# Tuning a nanobody against ZapA

The target is cell division protein ZapA from Aminobacterium.

Target sequence: MSIPVRDVTLKLGKKEYHLKTTLNEESYGRVVSLLKESADKIGKETGQEHLLLLVSLHLAYCLDHANETFEDIIQKYSPGENSRP

Starting nanobody, numbered sequentially rather than by an antibody scheme: QVQLQESGGGLVQAGGSLRLSCAASGRPISTYATGWYRQAPGKEREFVATILTGGDTYYADSVKGRFTISRDNAKNTVYLQMNSLKPEDTAVYYCAALEPFPFPSDGDIEDYYYWGQGTQVTVSS

Predicted structure:
Amino acid sequence: MSIPVRDVTLKLGKKEYHLKTTLNEESYGRVVSLLKESADKIGKETGQEHLLLLVSLHLAYCLDHANETFEDIIQKYSPGENSRP
Amino acid sequence: QVQLQESGGGLVQAGGSLRLSCAASGRPISTYATGWYRQAPGKEREFVATILTGGDTYYADSVKGRFTISRDNAKNTVYLQMNSLKPEDTAVYYCAALEPFPFPSDGDIEDYYYWGQGTQVTVSS
Repeated sequence: MSIPVRDVTLKLGKKEYHLKTTLNEESYGRVVSLLKESADKIGKETGQEHLLLLVSLHLAYCLDHANETFEDIIQKYSPGENSRP
Repeated sequence: QVQLQESGGGLVQAGGSLRLSCAASGRPISTYATGWYRQAPGKEREFVATILTGGDTYYADSVKGRFTISRDNAKNTVYLQMNSLKPEDTAVYYCAALEPFPFPSDGDIEDYYYWGQGTQVTVSS
């Protein structure tokens, strides 16, 4: 017996990935939803590897932008030249 | 890269109590599924108790009703309260944390565990 770990499957683009996780169903669902929402913004003609790269970049940008927005609230807001909606 | 350090072990008479602490550094312990394992001399390491990120707890049958796992997020520490101790509880107790985000099923799960150094618990008759 050990720390409980669940087997889960992630379908993203044209592939399924087999993973293990300690996240409960609700938390895993939220993570997967974020991935799929990002992937939906990328064209279906994109190869699987490039899809994963663009999803990664999009989510990283969103994370960085969220931190920037928080800092702007504490300080003066200033539009960044590299900001993307 | 969470780092774990156990404390609170020692020598206690059967029927006594001890509280083990697992202090975490580097990352918030609340983001990990955390647990206690123990290993007696000449035996394999065995599961004792776990607390998941959502707060659900699980116990080995041998300790149910006697041991309680808890977490204090402000102190970044997980505890194991051990009551009604028996000589068979004698072991080195290890704190463990398991990688919080999903990982590949074909990997070696041990690569996703983080371990403390261990603390000795000795229960005398």

Every structure and binding effect described here is computed, not measured.

## 1. F103Y and P104F

The starting nanobody is the first template, the design each mutant is built from and compared with. In its CDR3 loop, Phe103 rests against target Lys20 and shares a backbone hydrogen bond with it, while Pro104 grazes target His18 and Leu19.

The pair is predicted to destabilize the complex severely. No reliable pose emerges, so contacts cannot explain why.

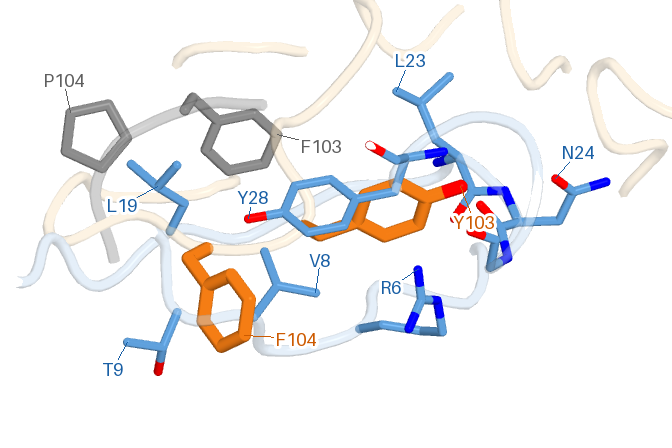
F103Y and P104F laid onto the template's pose, with old side chains gray, new ones orange and target residues, including Leu19, Leu23 and Tyr28, blue. Here and below, any dashes link polar atoms that lie close in one sampled model; the text follows the consensus of the predictions, so the two can differ.

## 2. P100A and Y113D

Also in CDR3, Pro100 brushes target Thr21, Thr22 and Leu23, and Tyr113 leans on target Ile3.

This mutant is predicted to be very damaging, and its placement is uncertain. Losing proline may loosen the loop, or a charge may sit badly beside Ile3.

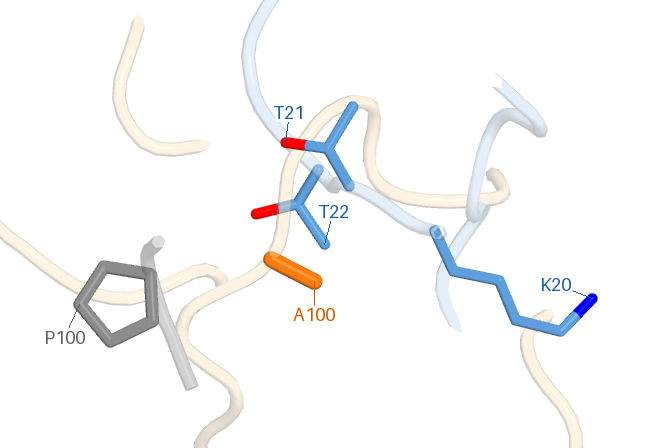
P100A overlaid on the template's pose, with target Lys20, Thr21 and Thr22.

## 3. F103D and P104D

Aspartates replace binder Phe103, which holds target Lys20, and Pro104, which skims target His18 and Leu19.

The modelled interface improves, and this mutant becomes the template. Asp103 has no steady partner, but Asp104 lies against Lys20 and forms a salt bridge with it. The pose shifts too: binder Pro100 gains backbone hydrogen bonds to target Thr21 and Thr22, and binder Thr53 meets target Leu23. Binder Tyr37 loses its packing against target Ile3, and binder Pro102 leaves target Leu19 and Thr21. Charge pairing and a better aligned backbone plausibly outweigh those losses.

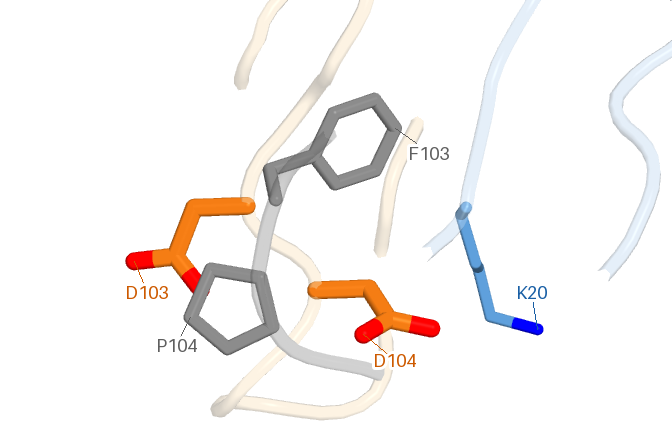
F103D and P104D with target Lys20, the old binder laid onto the new pose.

## 4. P102F, D104K and Y113L

In CDR3, Pro102 and Asp104 both touch target Lys20, the latter with a salt bridge, and Tyr113 contacts target Ile3.

Together the mutations are predicted to be very harmful, and the template stays. No dependable pose is found. Putting a positive charge opposite Lys20 is a likely culprit, though its effect is not isolated.

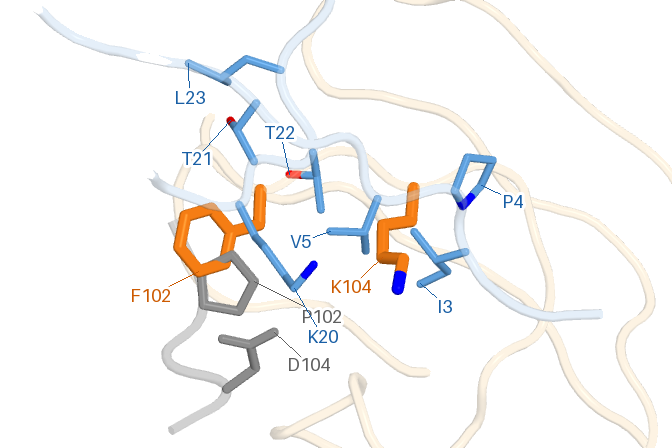
P102F and D104K placed on the template's pose, with target residues including Val5 and Lys20.

## 5. A33V and F101Y

Ala33 in CDR1 sits against target Thr22. Phe101 in CDR3 nestles into a mostly hydrophobic patch of target Thr21, Leu23, Tyr28 and Val31.

The mutant is predicted to bind far more weakly, without a trustworthy pose. Valine may crowd Thr22, or tyrosine's hydroxyl may be costly to bury in the patch.

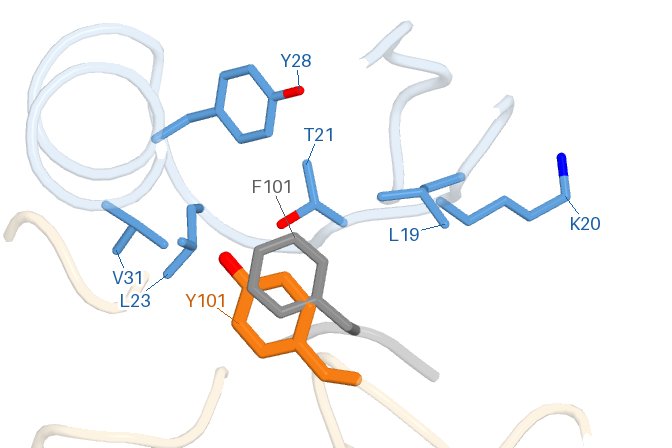
F101Y superimposed on the template's pose, with target Thr21, Leu23, Tyr28 and Val31.

## 6. P102L and Y113A

Binder Pro102 lies against target Lys20, and binder Tyr113 against target Ile3.

These mutations are predicted to stabilize the complex, and both enter the template. Leu102 makes a backbone hydrogen bond with Lys20, while Ala113 has no lasting contact. Binder Tyr37 and Phe47 gain packing against Ile3, and binder Asp104 against target His18. Unlike proline, leucine has a backbone NH to donate, which may help the loop pair with the target strand, but either mutation could contribute.

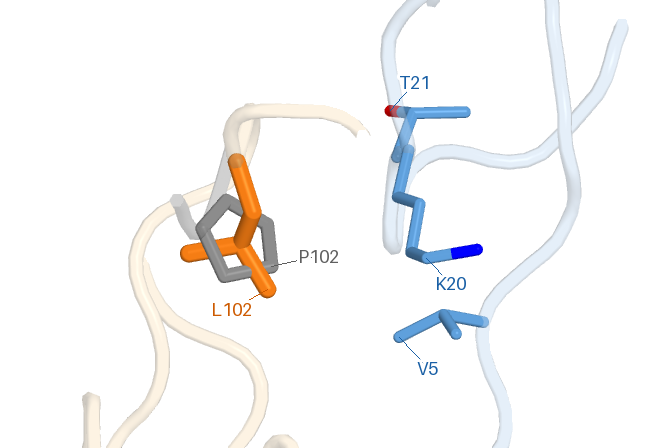
P102L with target Val5, Lys20 and Thr21.

## 7. T53V, Y58T and D103P

In CDR2, Thr53 contacts target Leu23 and Tyr58 rests on target Pro4. Asp103 in CDR3 only skirts target Leu19 and Lys20.

The combination is predicted to be advantageous and becomes the template. Val53 keeps the Leu23 contact, Thr58 and Pro103 hardly reach the target, and binder Glu99 gains a backbone hydrogen bond to target Thr22. Valine's extra methyl may suit leucine better than a hydroxyl does, and proline may steady CDR3.

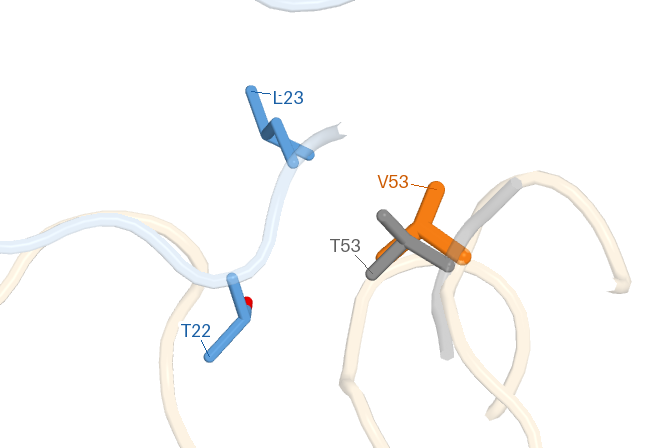
T53V beside target Thr22 and Leu23.

## 8. V53T, L102F and D104P

Binder Val53 touches target Leu23, and binder Leu102 bonds to the backbone of target Lys20. Binder Asp104 pairs with Lys20 and contacts target His18, though it sits near the like charge of target Asp7.

The modelled interface deteriorates sharply. Thr53 still touches Leu23, Phe102 keeps the backbone bond and adds packing against target Val5 and Lys20, and Pro104 retains His18. The salt bridge disappears, which probably costs more than escaping Asp7 saves.

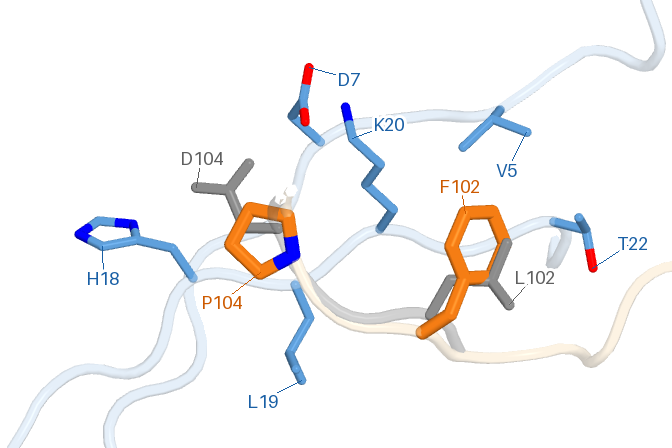
D104P and L102F with target Val5, Asp7, His18 and Lys20.

## 9. L102F and D104P

With binder Val53 left in place, this mutant changes only Leu102 and Asp104, the backbone and salt bridge partners of target Lys20.

Binding is again predicted to be much weaker, so the previous loss does not require V53T. Phe102 and Pro104 make the same contacts as before, and the extra aromatic packing apparently cannot replace the charge pair.

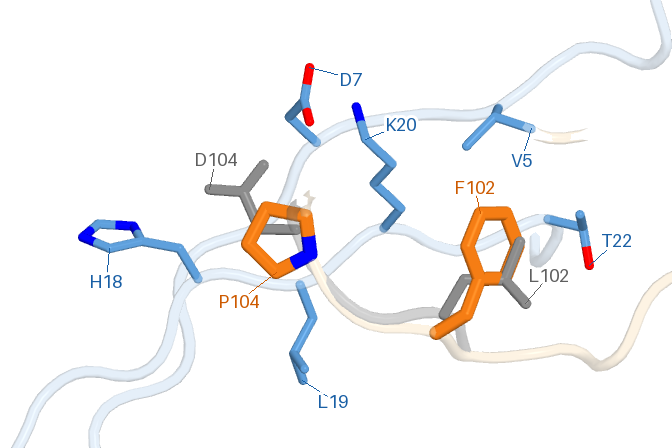
D104P and L102F among target residues including Val5, His18 and Lys20.

## 10. G54K and L98Y

Gly54 in CDR2 lies just within reach of target Asn24. Leu98 in CDR3 touches both target Ile3 and Thr22.

The pair is predicted to be highly damaging. Lys54 lands near target Arg30, where the positive charges probably repel. Tyr98 keeps Ile3 but loses Thr22, and binder Tyr37 stops packing against Ile3, which suggests crowding.

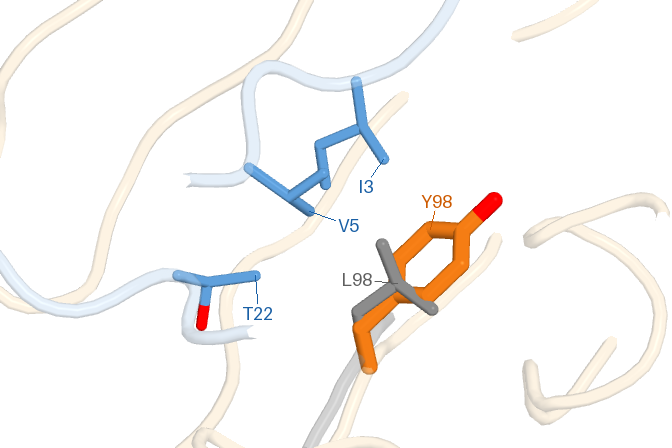
L98Y with target Ile3, Val5 and Thr22.

## 11. T58Y, L102F and D104P

Binder Thr58 makes only glancing contact with target Met1 and Pro4, while binder Leu102 and Asp104 hold target Lys20.

This mutant is predicted to be harmful, though less so than mutant 9. The salt bridge is again missing, but Tyr58 regains its packing against Pro4. As T58Y is the only difference between the two, that contact probably softens the loss, and Y58T may not have driven the gain in mutant 7.

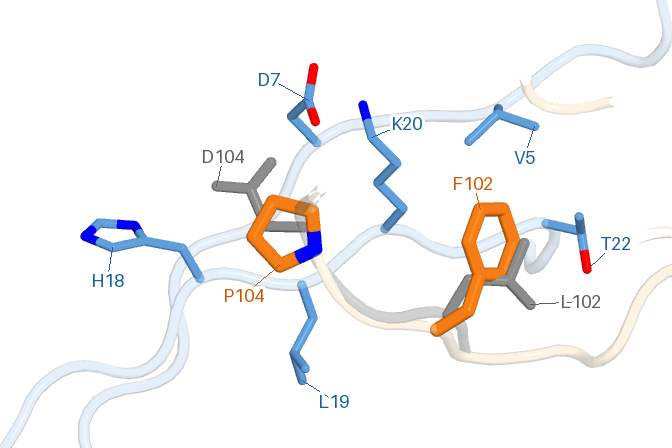
D104P and L102F shown with target Asp7, His18 and Lys20.

## 12. T50V and E99N

Thr50 in CDR2 sits against target Ile3 and Pro4. Glu99 in CDR3 has a backbone hydrogen bond to target Thr22.

The mutations are predicted to destabilize the complex. Val50 preserves the packing, but Asn99 merely brushes Thr22. The lost hydrogen bond is a plausible cause, and a reminder that side-chain changes can disturb backbone contacts.

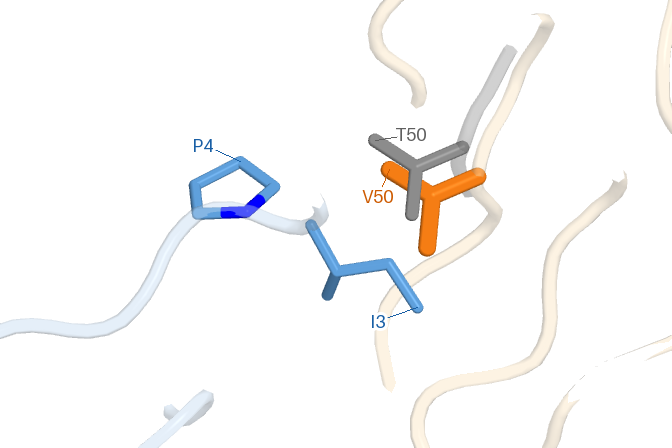
T50V next to target Ile3 and Pro4.

## 13. A96F and L98Y

At the base of CDR3, Ala96 scarcely reaches target Ile3, while Leu98 contacts both Ile3 and target Thr22.

The modelled interface deteriorates. Both new rings meet Ile3, but Tyr98 gives up Thr22. Binder Tyr37 loses its packing and hydrogen bond with Ile3, and binder Ile109 leaves target Val5. The added bulk seems to displace more useful contacts.

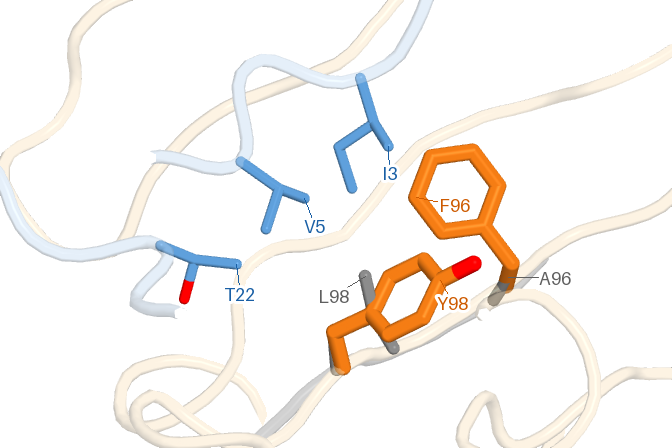
L98Y and A96F with target Ile3, Val5 and Thr22.

## 14. E99G, L102F and P103F

In CDR3, Glu99 and Leu102 make backbone hydrogen bonds to target Thr22 and Lys20 respectively, and Pro103 grazes Lys20.

This mutant is predicted to bind more weakly. Both bonds survive, Phe102 presses on target Val5 and Lys20, and Phe103 reaches target Leu19. Binder Asp104 moves its packing from target His18 to Lys20, and binder Phe47 loses target Ile3. Adding glycine and removing proline may leave the loop too flexible.

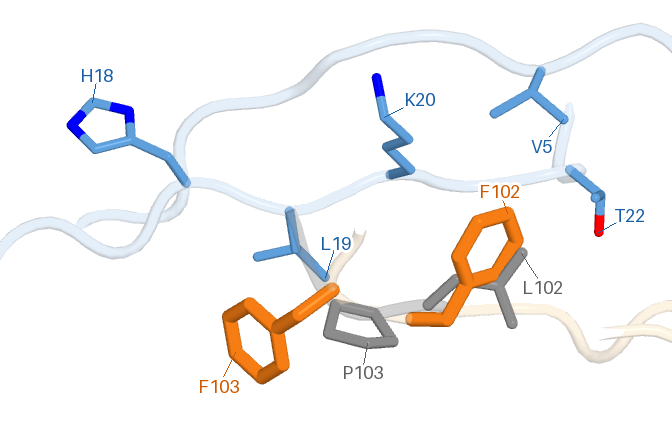
L102F and P103F with target Val5, Leu19 and Lys20.

## 15. T58L, P100H and S105W

Binder Thr58 lightly touches target Met1 and Pro4, as binder Ser105 does target Lys20. Binder Pro100 makes backbone hydrogen bonds to target Thr21 and Thr22 and rests on target Leu23.

The trio is predicted to be very harmful. Yet Leu58 packs against Pro4, His100 keeps proline's contacts, and Trp105 remains peripheral. The contacts do not explain the loss.

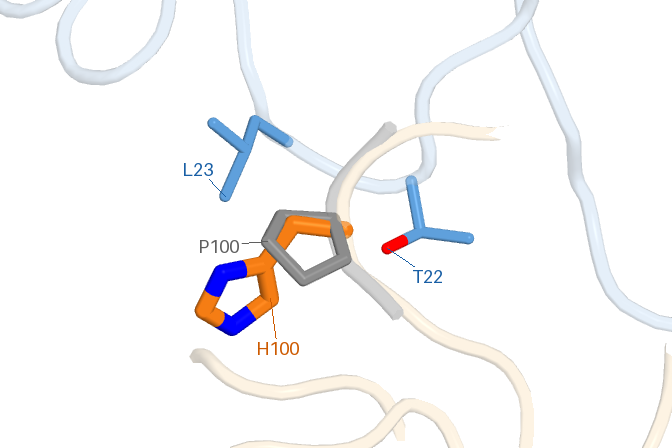
P100H beside target Thr22 and Leu23.

## 16. G35M and E99H

Gly35 in CDR1 has only faint contact with target Ile3, and binder Glu99 has its backbone bond to target Thr22.

Weaker binding is predicted. Met35 reaches Ile3, and binder Leu52, Leu102 and Ile109 gain packing. However, His99 makes no steady contact, binder Tyr37 loses its hold on Ile3, and binder Phe47 leaves target Ser2. Filling the space around Ile3 again appears to disrupt the existing fit.

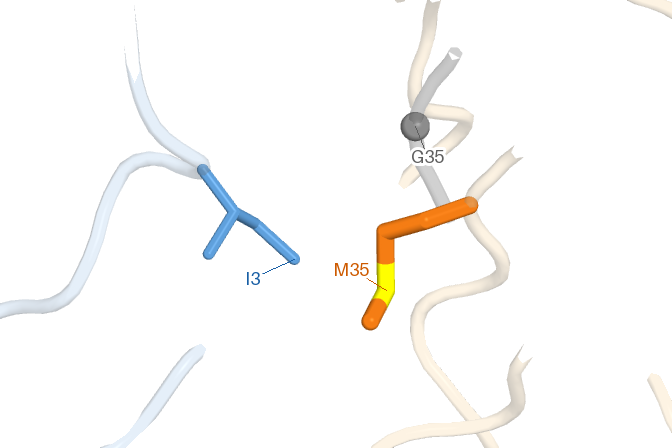
G35M with target Ile3.

## 17. L52I and F101M

Leu52 in CDR2 skims target Ile3, Pro4 and Thr22. Binder Phe101 spans target Thr21, Leu23, Tyr28 and Val31.

The pair is predicted to destabilize the complex greatly. Ile52 gains packing against target Pro4 and Asn24, as binder Leu102 does against target Lys20, but Met101 retains only Tyr28. A slender, flexible side chain probably cannot cover the patch as the ring does.

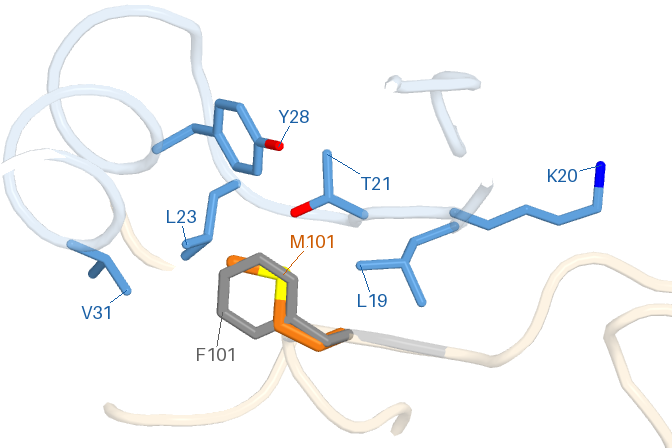
F101M with target Thr21, Leu23, Tyr28 and Val31.

## 18. F101Y and S105A

Binder Phe101 occupies that same patch, while binder Ser105 just brushes target Lys20.

The modelled interface deteriorates badly. Ala105 is as peripheral as serine, whereas Tyr101 keeps target Leu23 and Tyr28 but loses target Thr21 and Val31. Together with mutant 5, this suggests that the patch has no place for a hydroxyl.

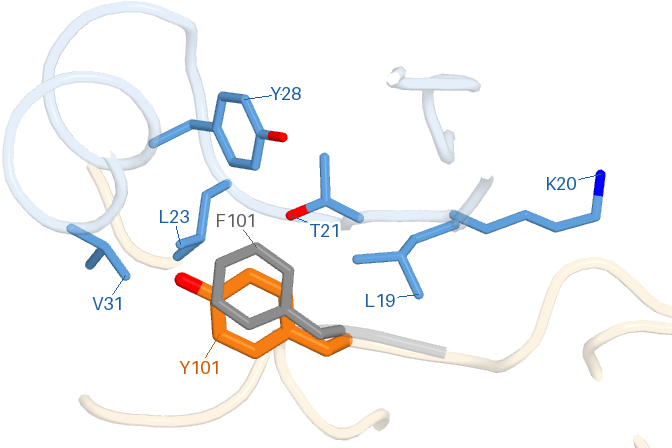
F101Y among target Thr21, Leu23, Tyr28 and Val31.

## What ZapA wants from a binder

The best design is mutant 7, which differs from the start by T53V, Y58T, P102L, F103P, P104D and Y113A. It is predicted to bind far more tightly than the starting nanobody, with moderate confidence in the modelled interface.

Final sequence: QVQLQESGGGLVQAGGSLRLSCAASGRPISTYATGWYRQAPGKEREFVATILVGGDTTYADSVKGRFTISRDNAKNTVYLQMNSLKPEDTAVYYCAALEPFLPDSDGDIEDYAYWGQGTQVTVSS

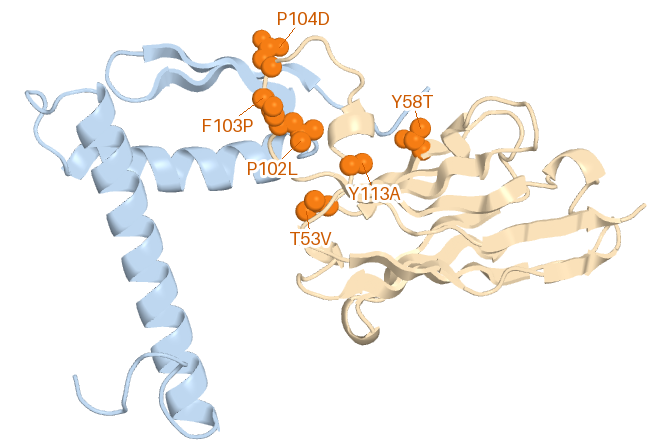
The whole final complex, with the target pale blue, the binder pale orange and side chains that differ from the start as orange spheres.

The predictions favor a CDR3 whose residues 99, 100 and 102 make backbone hydrogen bonds along target Lys20 to Thr22. On the binder, they prefer proline at 100, phenylalanine at 101 for the hydrophobic patch, leucine at 102, and aspartate at 104 opposite target Lys20. Because mutations always come in groups, each preference is an inference.

Elsewhere they favor a snug fit. Binder Tyr37, Phe47, Thr50 and Leu98 surround target Ile3, while the aliphatic binder residues Ala33, Val53 and Ile109 meet target Thr22, Leu23 and Val5 respectively. Binder positions 103 and 113 do not appear to need their original rings.

The predictions disfavor extra bulk at binder positions 35, 96 and 98, tyrosine or methionine at 101, a positive charge near target Arg30, and loss of the salt bridge. Mutants that replace binder Glu99 or carry Phe102 also consistently fare worse. On this target, added packing seems to count for less than keeping the backbone pairing, the charge pair and the fit around Ile3.